The target is thiol reductase thioredoxin from Ruoffia.

Target sequence: MTAEENVFLEIVQDFTELSPTEADELLSNEEGTIVFIGRPTCPYCRKFAPKLHKVSTEHKVQVNFVNSEHPDYTDELKDFREKYGVPTVPGILYADGNDVKVRCDSSMTEEEIASFVEAS

Starting minibinder sequence: SKFRVIENALRQMEKTPRLRRKVEEVRRILREKGEEGARALRAAIFALYYDIKSDLDLKALFEMIRVLRSQ

Every structure and effect described here is a computed prediction, not a measurement.

## Candidate 1

Q: The binder's Ala43 rests against target Thr57, and its Phe62 against target Asn6. What happens to binding with the swaps Ala43 to Val and Phe62 to Trp?

A: Predicted binding increases, and this becomes the current lead. Both contacts remain, while Val43 adds target Lys54 and Trp62 adds target Val7. The larger side chains probably cover more surface, though neither can be credited alone. Meanwhile, binder Arg39 loses its packing and salt bridge with target Asp14 and its hydrogen bond to target His53.

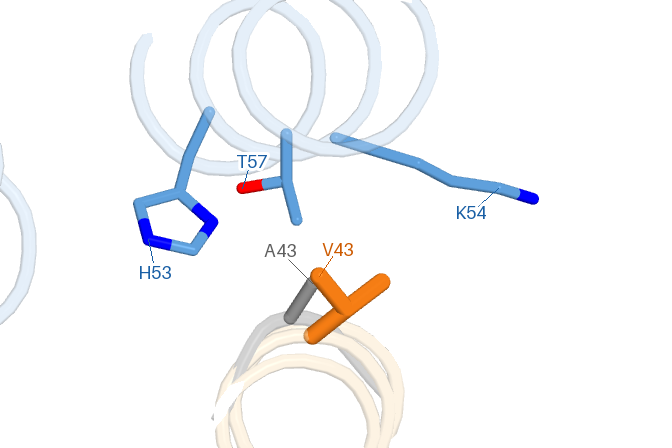
Ala43 to Val, with the old side chain gray, the new one orange, and target His53, Lys54 and Thr57 blue. The close-ups each come from a single predicted structure, whose polar contacts are dashed; the text counts only contacts that most of the models share.

## Candidate 2

Q: Binder Arg39 now only grazes target Thr57. Would skipping Arg39 to Ser mean missing a better binder?

A: Yes, it is predicted to bind better and becomes the current lead. Serine also just brushes Thr57, and binder Tyr50 gains contact with target Pro50. A long, flexible arginine may be a burden when it has no firm partners.

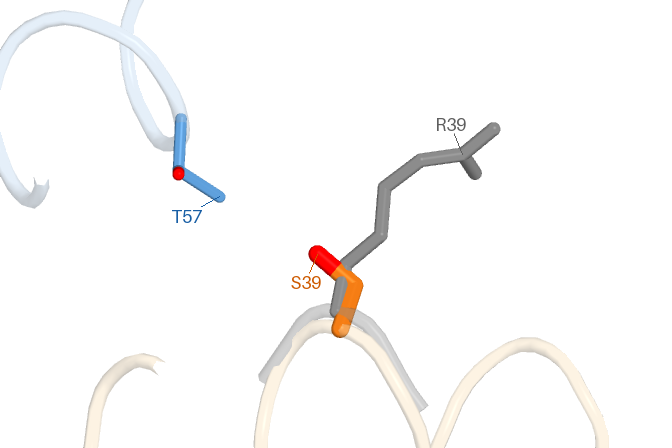
Arg39 to Ser beside target Thr57.

## Candidate 3

Q: Binder Leu58 packs against target Ala3 and Glu4. True or false: Leu58 to Gln makes a weaker binder.

A: True, predicted binding is far weaker, and no reliable bound arrangement emerges. Glutamine is similar in size but polar, which suggests that this spot needs hydrophobic packing.

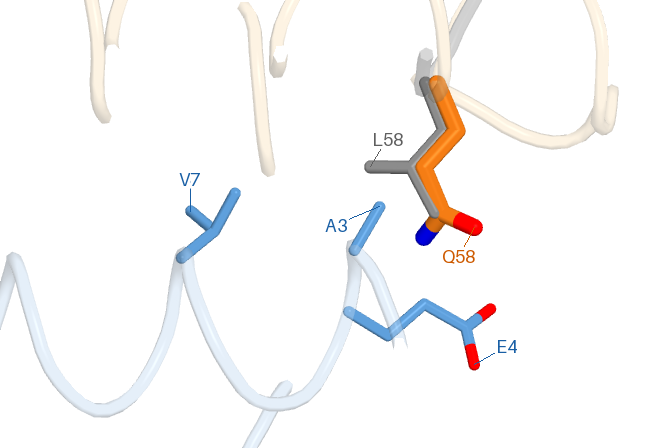
Leu58 to Gln, overlaid on the earlier design's pose, with target Ala3, Glu4 and Val7.

## Candidate 4

Q: Binder Val43 touches target Lys54 and Thr57, while Trp62 now covers target Ala3, Asn6 and Val7. Is binding preserved with Val43 to Glu and Trp62 to Ser?

A: No, predicted binding is greatly reduced, and the binder cannot be placed with confidence. Both swaps replace nonpolar packing surface with polar groups, so either could be responsible.

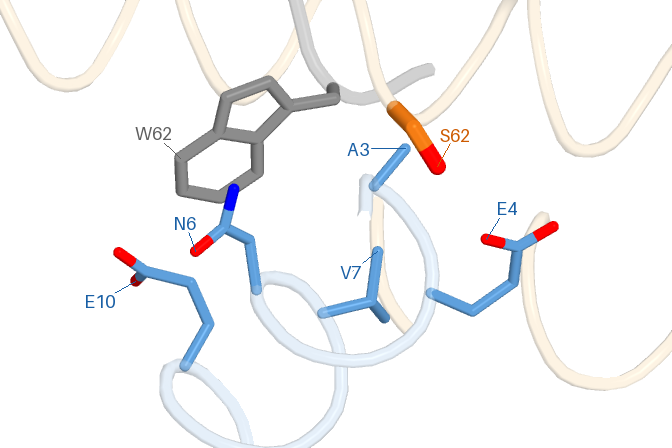
Trp62 to Ser with target Ala3, Glu4, Asn6, Val7 and Glu10.

## Candidate 5

Q: Does Val43 to Ala alone, at the contact with target Lys54 and Thr57, make the binder less effective?

A: Yes, far less effective in the prediction, with no dependable pose. The current lead seems to rely on valine's extra methyl groups. Yet the starting design docks with alanine here, so that need probably depends on the surrounding sequence.

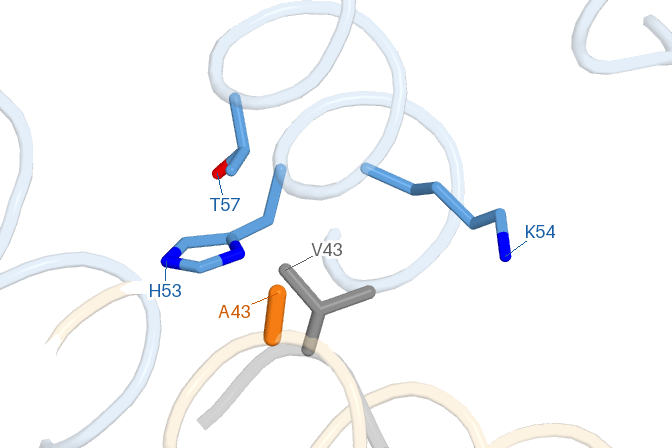
Val43 to Ala with target His53, Lys54 and Thr57.

## Candidate 6

Q: Binder Arg42 forms salt bridges with target Glu10 and Asp14, and also packs against Glu10 and hydrogen bonds to its backbone. Trp62 lies on target Ala3, Asn6 and Val7. What happens with Arg42 to Tyr and Trp62 to Leu?

A: Predicted binding falls sharply, leaving the new contacts uncertain. Tyrosine lacks the positive charge that suits the acidic pair, and leucine offers less surface than tryptophan. Either loss may matter.

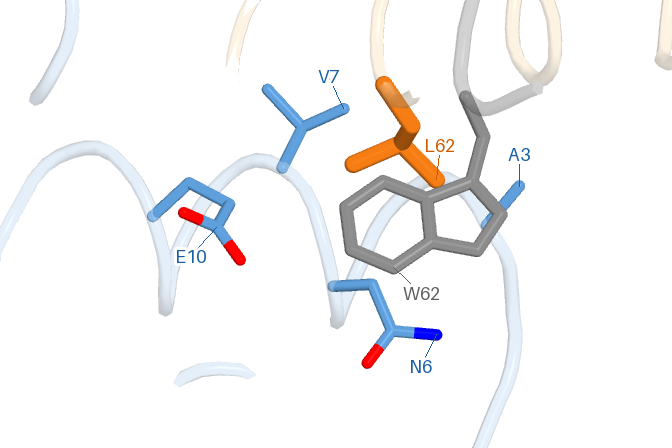
Trp62 to Leu with target Ala3, Asn6, Val7 and Glu10.

## Candidate 7

Q: Binder Asp55 sits near target Glu4, another negative charge. Would dropping Asp55 to Lys from the panel mean missing a better binder?

A: No, predicted binding declines steeply. Although the charge reversal looks attractive, Lys55 finds no lasting target contact. The contacts do not explain the decline; perhaps aspartate stabilizes the start of the binder's fourth helix, where negative charge is generally favorable.

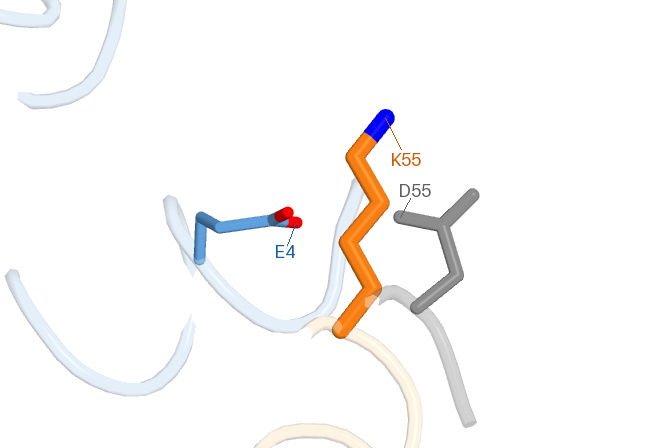
Asp55 to Lys near target Glu4.

## Candidate 8

Q: Binder Tyr49 hydrogen bonds to the backbone of target Glu4 and nestles among target Val7, Ile11, Arg46 and Pro50. True or false: Tyr49 to Ala weakens binding.

A: True, modelled binding is weaker. Alanine scarcely reaches target Val7. Binder Leu61 picks up contact with Val7, but binder Arg42 and Tyr50 stop packing against target Glu10 and Pro50, respectively. The tyrosine likely fills a space that a methyl group cannot.

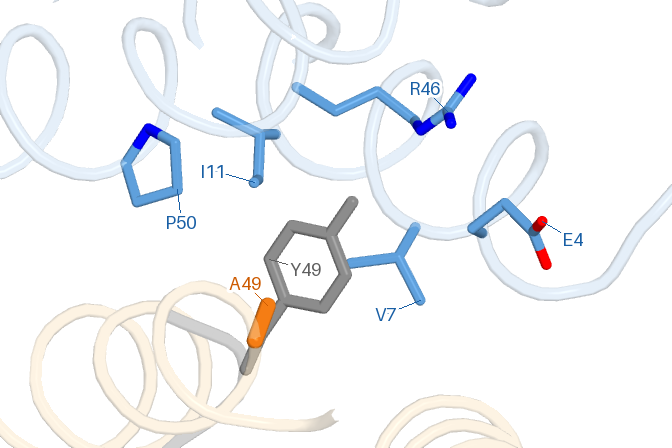
Tyr49 to Ala with target Glu4, Val7, Ile11, Arg46 and Pro50.

## Candidate 9

Q: Binder Ala40 and Lys59 have no steady target partners, while Val43 meets target Lys54 and Thr57. Is binding preserved with Ala40 to Glu, Val43 to Ala and Lys59 to Glu?

A: No, it is predicted to be much reduced, and the docking is uncertain. Val43 to Ala is damaging by itself in this lead and could account for the result, leaving the glutamates' effects unknown.

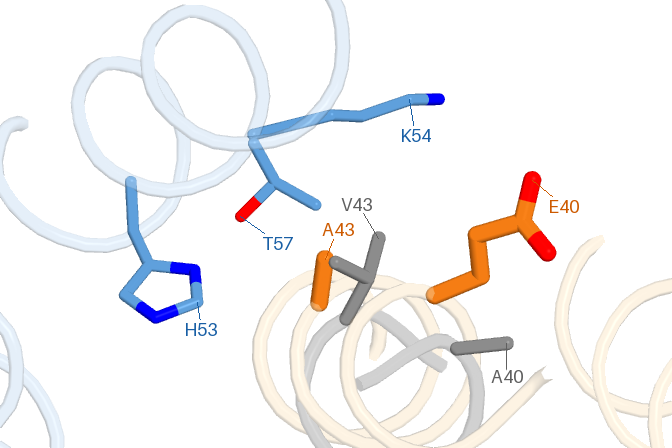
Val43 to Ala and Ala40 to Glu with target His53, Lys54 and Thr57.

## Candidate 10

Q: Binder Val43 contacts target Lys54 and Thr57, Phe46 sits against target Glu10, Ile11 and His53, and Arg69 packs and pairs its charge with target Glu10. Do Val43 to Ala, Phe46 to Leu and Arg69 to Met make the binder less effective?

A: Yes, expected binding is far poorer, with no trustworthy pose. Removing an aromatic ring and a salt bridge may compound the cost of losing valine, but the shares cannot be separated.

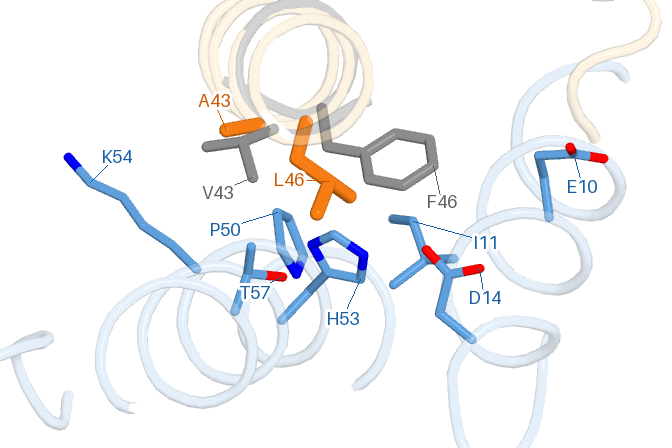
Phe46 to Leu and Val43 to Ala, overlaid on the earlier design's pose, with target Glu10, Ile11, His53, Lys54 and Thr57.

## Candidate 11

Q: Binder Asp57, in the fourth helix, makes no consistent target contact. What does Asp57 to Glu do to binding?

A: Computed binding drops greatly, and the binder's placement becomes unclear. The swap keeps the charge and adds only a methylene group, and the contacts offer no explanation.

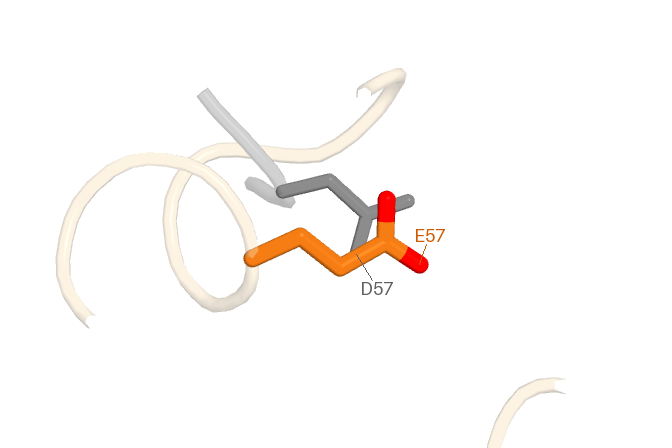
Asp57 to Glu, with no target residue close enough to draw.

## Candidate 12

Q: Binder Tyr49 contacts target Glu4, Val7, Ile11, Arg46 and Pro50, Leu58 touches target Ala3 and Glu4, and Arg69 forms a salt bridge with target Glu10. Would passing over the combination of Tyr49 to Leu, Leu58 to Met and Arg69 to Asn forfeit a better binder?

A: No, predicted binding declines. Leu49 retains only target Val7, Met58 keeps leucine's contacts, and Asn69 hydrogen bonds to target Glu10 in place of the salt bridge. Neighboring contacts shift just as with Tyr49 to Ala, suggesting that the missing ring contributes.

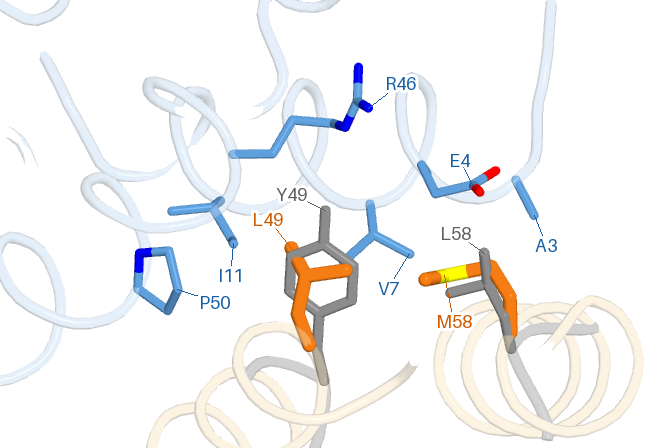
Tyr49 to Leu and Leu58 to Met with target Ala3, Glu4, Val7, Ile11, Arg46 and Pro50.

## Candidate 13

Q: True or false: Leu58 to Gly, at the contact with target Ala3 and Glu4, makes a weaker binder.

A: True, it is predicted to be much weaker, with no convincing bound arrangement. Like the glutamine swap, this points to a need for hydrophobic packing, and glycine may also loosen the helix.

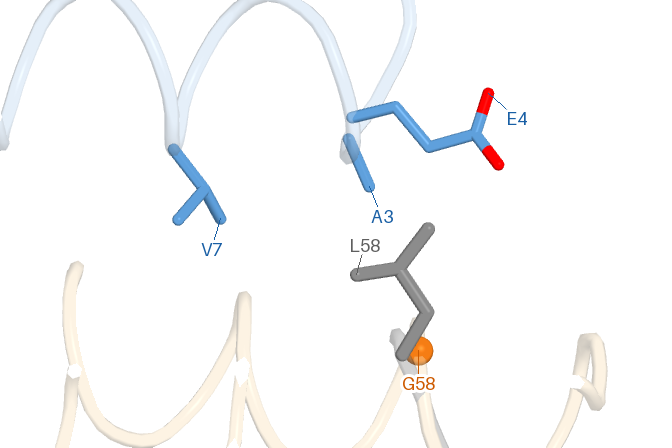
Leu58 to Gly, overlaid on the earlier design's pose, with target Ala3, Glu4 and Val7.

## Candidate 14

Q: Binder Val43 touches target Lys54 and Thr57, Tyr50 lies against target Lys47, Pro50 and Lys51, and Lys59 has no regular target partner. Is binding preserved with Val43 to Ala, Tyr50 to Val and Lys59 to Glu?

A: Preserved and improved, according to the prediction, so all three swaps enter the current lead. Ala43 reaches both of valine's partners, Val50 packs against target Pro50 and makes a backbone hydrogen bond to target Lys47, and Glu59 has no steady contact. Binder Tyr49 gains a hydrogen bond to target Arg46 but leaves target Ile11, while packing against target Glu10 is gained by binder Trp62 and lost by Arg42.

The smaller residue at binder position 50 may let the helix settle so that alanine suffices at 43, although no candidate tests Val50 alone.

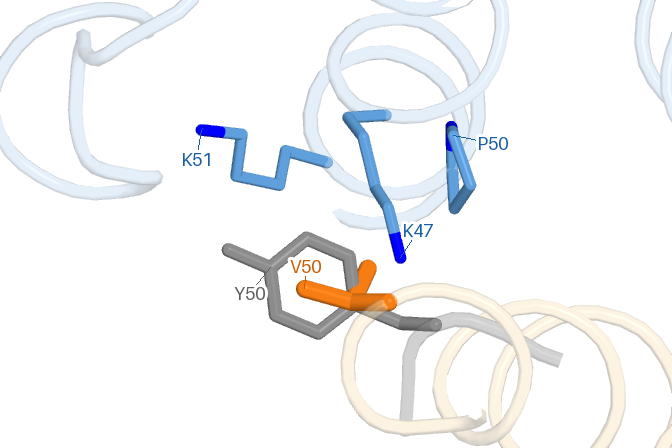
Tyr50 to Val with target Lys47, Pro50 and Lys51.

## Candidate 15

Q: Binder Ser39 makes only glancing contact with target Thr57. Does Ser39 to Arg render the binder less effective?

A: No, it is predicted to be more effective and becomes the current lead. Arg39 packs against target Asp14, His53 and Thr57, forms a salt bridge with Asp14, and hydrogen bonds to target His53, Ser56 and Thr57. This undoes candidate 2, where the arginine being replaced is largely idle. Arginine apparently pays off only when the rest of the interface positions it to reach these partners.

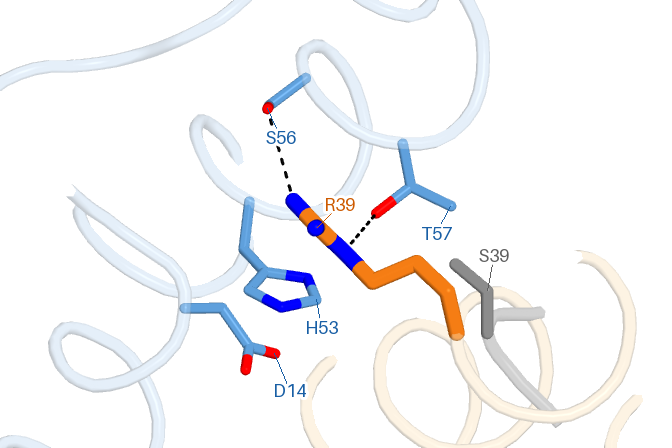
Ser39 to Arg with target Asp14, His53, Ser56 and Thr57.

## Candidate 16

Q: Binder Ala47 skims target Pro50, Leu58 meets target Ala3 and Glu4, and Trp62 covers target Asn6, Val7 and Glu10. What follows from Ala47 to Leu, Leu58 to Asn and Trp62 to Arg?

A: Predicted binding decreases greatly, and no pose is credible. A polar residue at binder position 58 echoes the glutamine result, though crowding at 47 or losing the ring at 62 could also contribute.

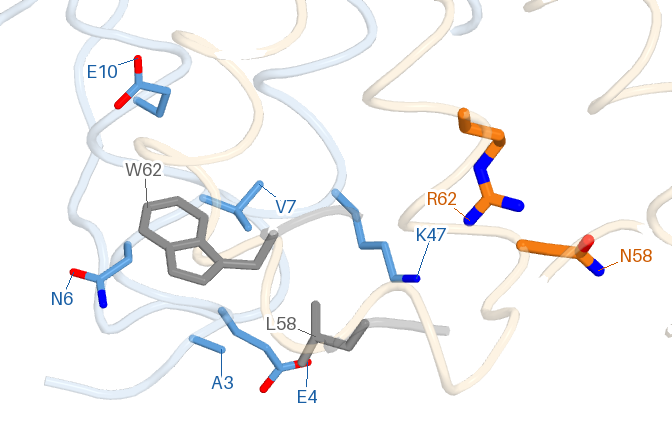
Trp62 to Arg and Leu58 to Asn, overlaid on the earlier design's pose, with target Ala3, Glu4, Asn6, Val7 and Glu10.

## Candidate 17

Q: Binder Tyr49 now hydrogen bonds to target Glu4 and packs against target Glu4, Val7 and Arg46. Binder Ile52, in a loop, has no stable target contact. Would omitting the pair Tyr49 to Phe and Ile52 to Gly mean missing a better binder?

A: No, expected binding is far lower, and the new contacts cannot be assigned. Phenylalanine lacks the hydrogen-bonding hydroxyl, while glycine may make the loop too flexible. Either could be the cause.

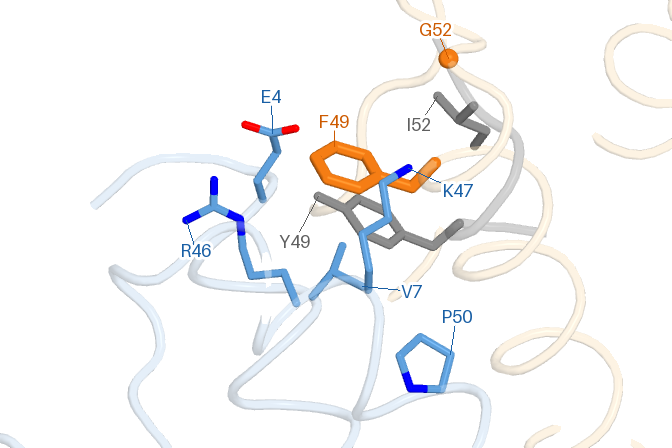
Tyr49 to Phe and Ile52 to Gly, overlaid on the earlier design's pose, with target Glu4, Val7, Arg46, Lys47 and Pro50.

## Candidate 18

Q: Binder Arg39 engages target Asp14, His53, Ser56 and Thr57, Leu58 touches target Ala3 and Glu4, and Ile65 touches target Val7 and Glu10. True or false: combining Arg39 to Leu, Leu58 to Trp and Ile65 to Val weakens binding.

A: True, modelled binding is far weaker. Leu39 keeps only target Thr57, Trp58 only target Glu4, and Val65 only target Glu10. Salt bridges from binder Glu36 to target Lys60 and from binder Arg42 to target Glu10 also disappear. Binder Phe46 gains target Val7, and Tyr49 bonds to the backbone of target Glu4, but the lost polar network and packing probably outweigh these gains.

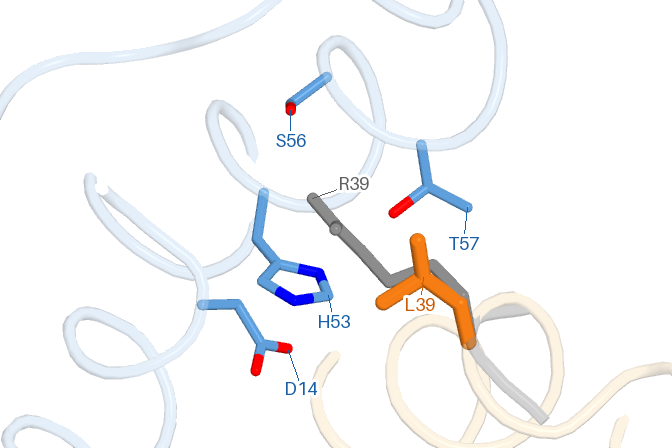
Arg39 to Leu with target Asp14, His53, Ser56 and Thr57.

## Candidate 19

Q: Binder Arg18, Ala38 and Leu56, in the second, third and fourth helices, make no sustained target contact. Is binding preserved with Arg18 to Lys, Ala38 to Leu and Leu56 to Glu?

A: Yes, and predicted binding improves, making this the current lead. None of the new residues steadily touches the target either, so contacts do not explain the gain. An effect on the binder's own fold is possible.

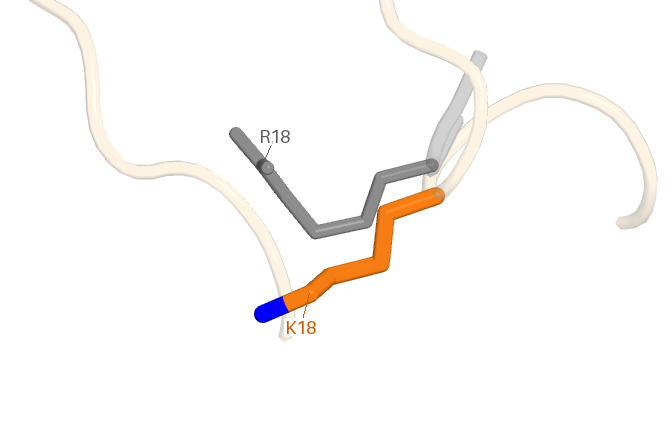
Arg18 to Lys, with no target residue near enough to show.

## What the predictions favor

Candidate 19 is the best design overall, with far better predicted binding than the start. It carries Arg18 to Lys, Ala38 to Leu, Tyr50 to Val, Leu56 to Glu, Lys59 to Glu and Phe62 to Trp.

Final sequence: SKFRVIENALRQMEKTPKLRRKVEEVRRILREKGEEGLRALRAAIFALYVDIKSDEDLEALWEMIRVLRSQ

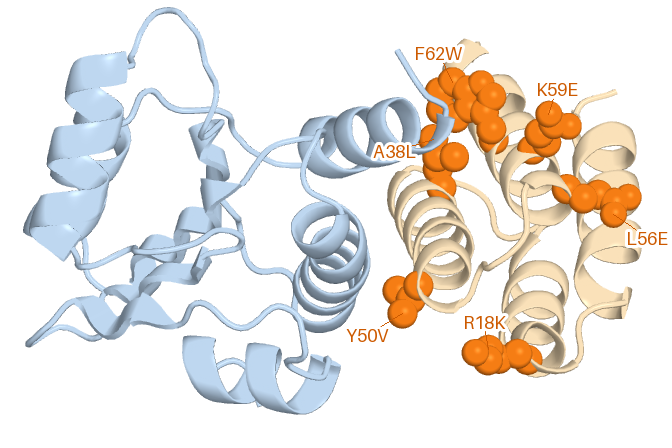
The whole final complex, with the target pale blue, the binder pale orange and side chains that differ from the start as orange spheres.

On the binder's third helix, the predictions favor arginines at 39 and 42 facing target Asp14 and Glu10, provided Arg39 can reach its partners. They also favor aromatic rings, with Phe46 against target Ile11 and His53 and, more directly tested, Tyr49 between target Glu4, Val7, Arg46 and Pro50. Binder position 43 suits a small nonpolar residue, valine alongside Tyr50 or alanine in the design carrying Val50 and Glu59. Binder Glu36 adds a salt bridge to target Lys60.

On the fourth helix, they favor hydrophobic Leu58, Leu61, Trp62 and Ile65 along the target helix from Ala3 to Glu10, with binder Arg69 pairing with Glu10. The evidence is clearest for Leu58, since the others change only in combinations or not at all.

The changes to avoid are a polar residue or glycine at binder position 58, loss of the ring at 49, and combinations that strip away engaged arginines. The predictions also favor keeping binder Asp55 and Asp57, where single swaps are costly even though neither residue grips the target.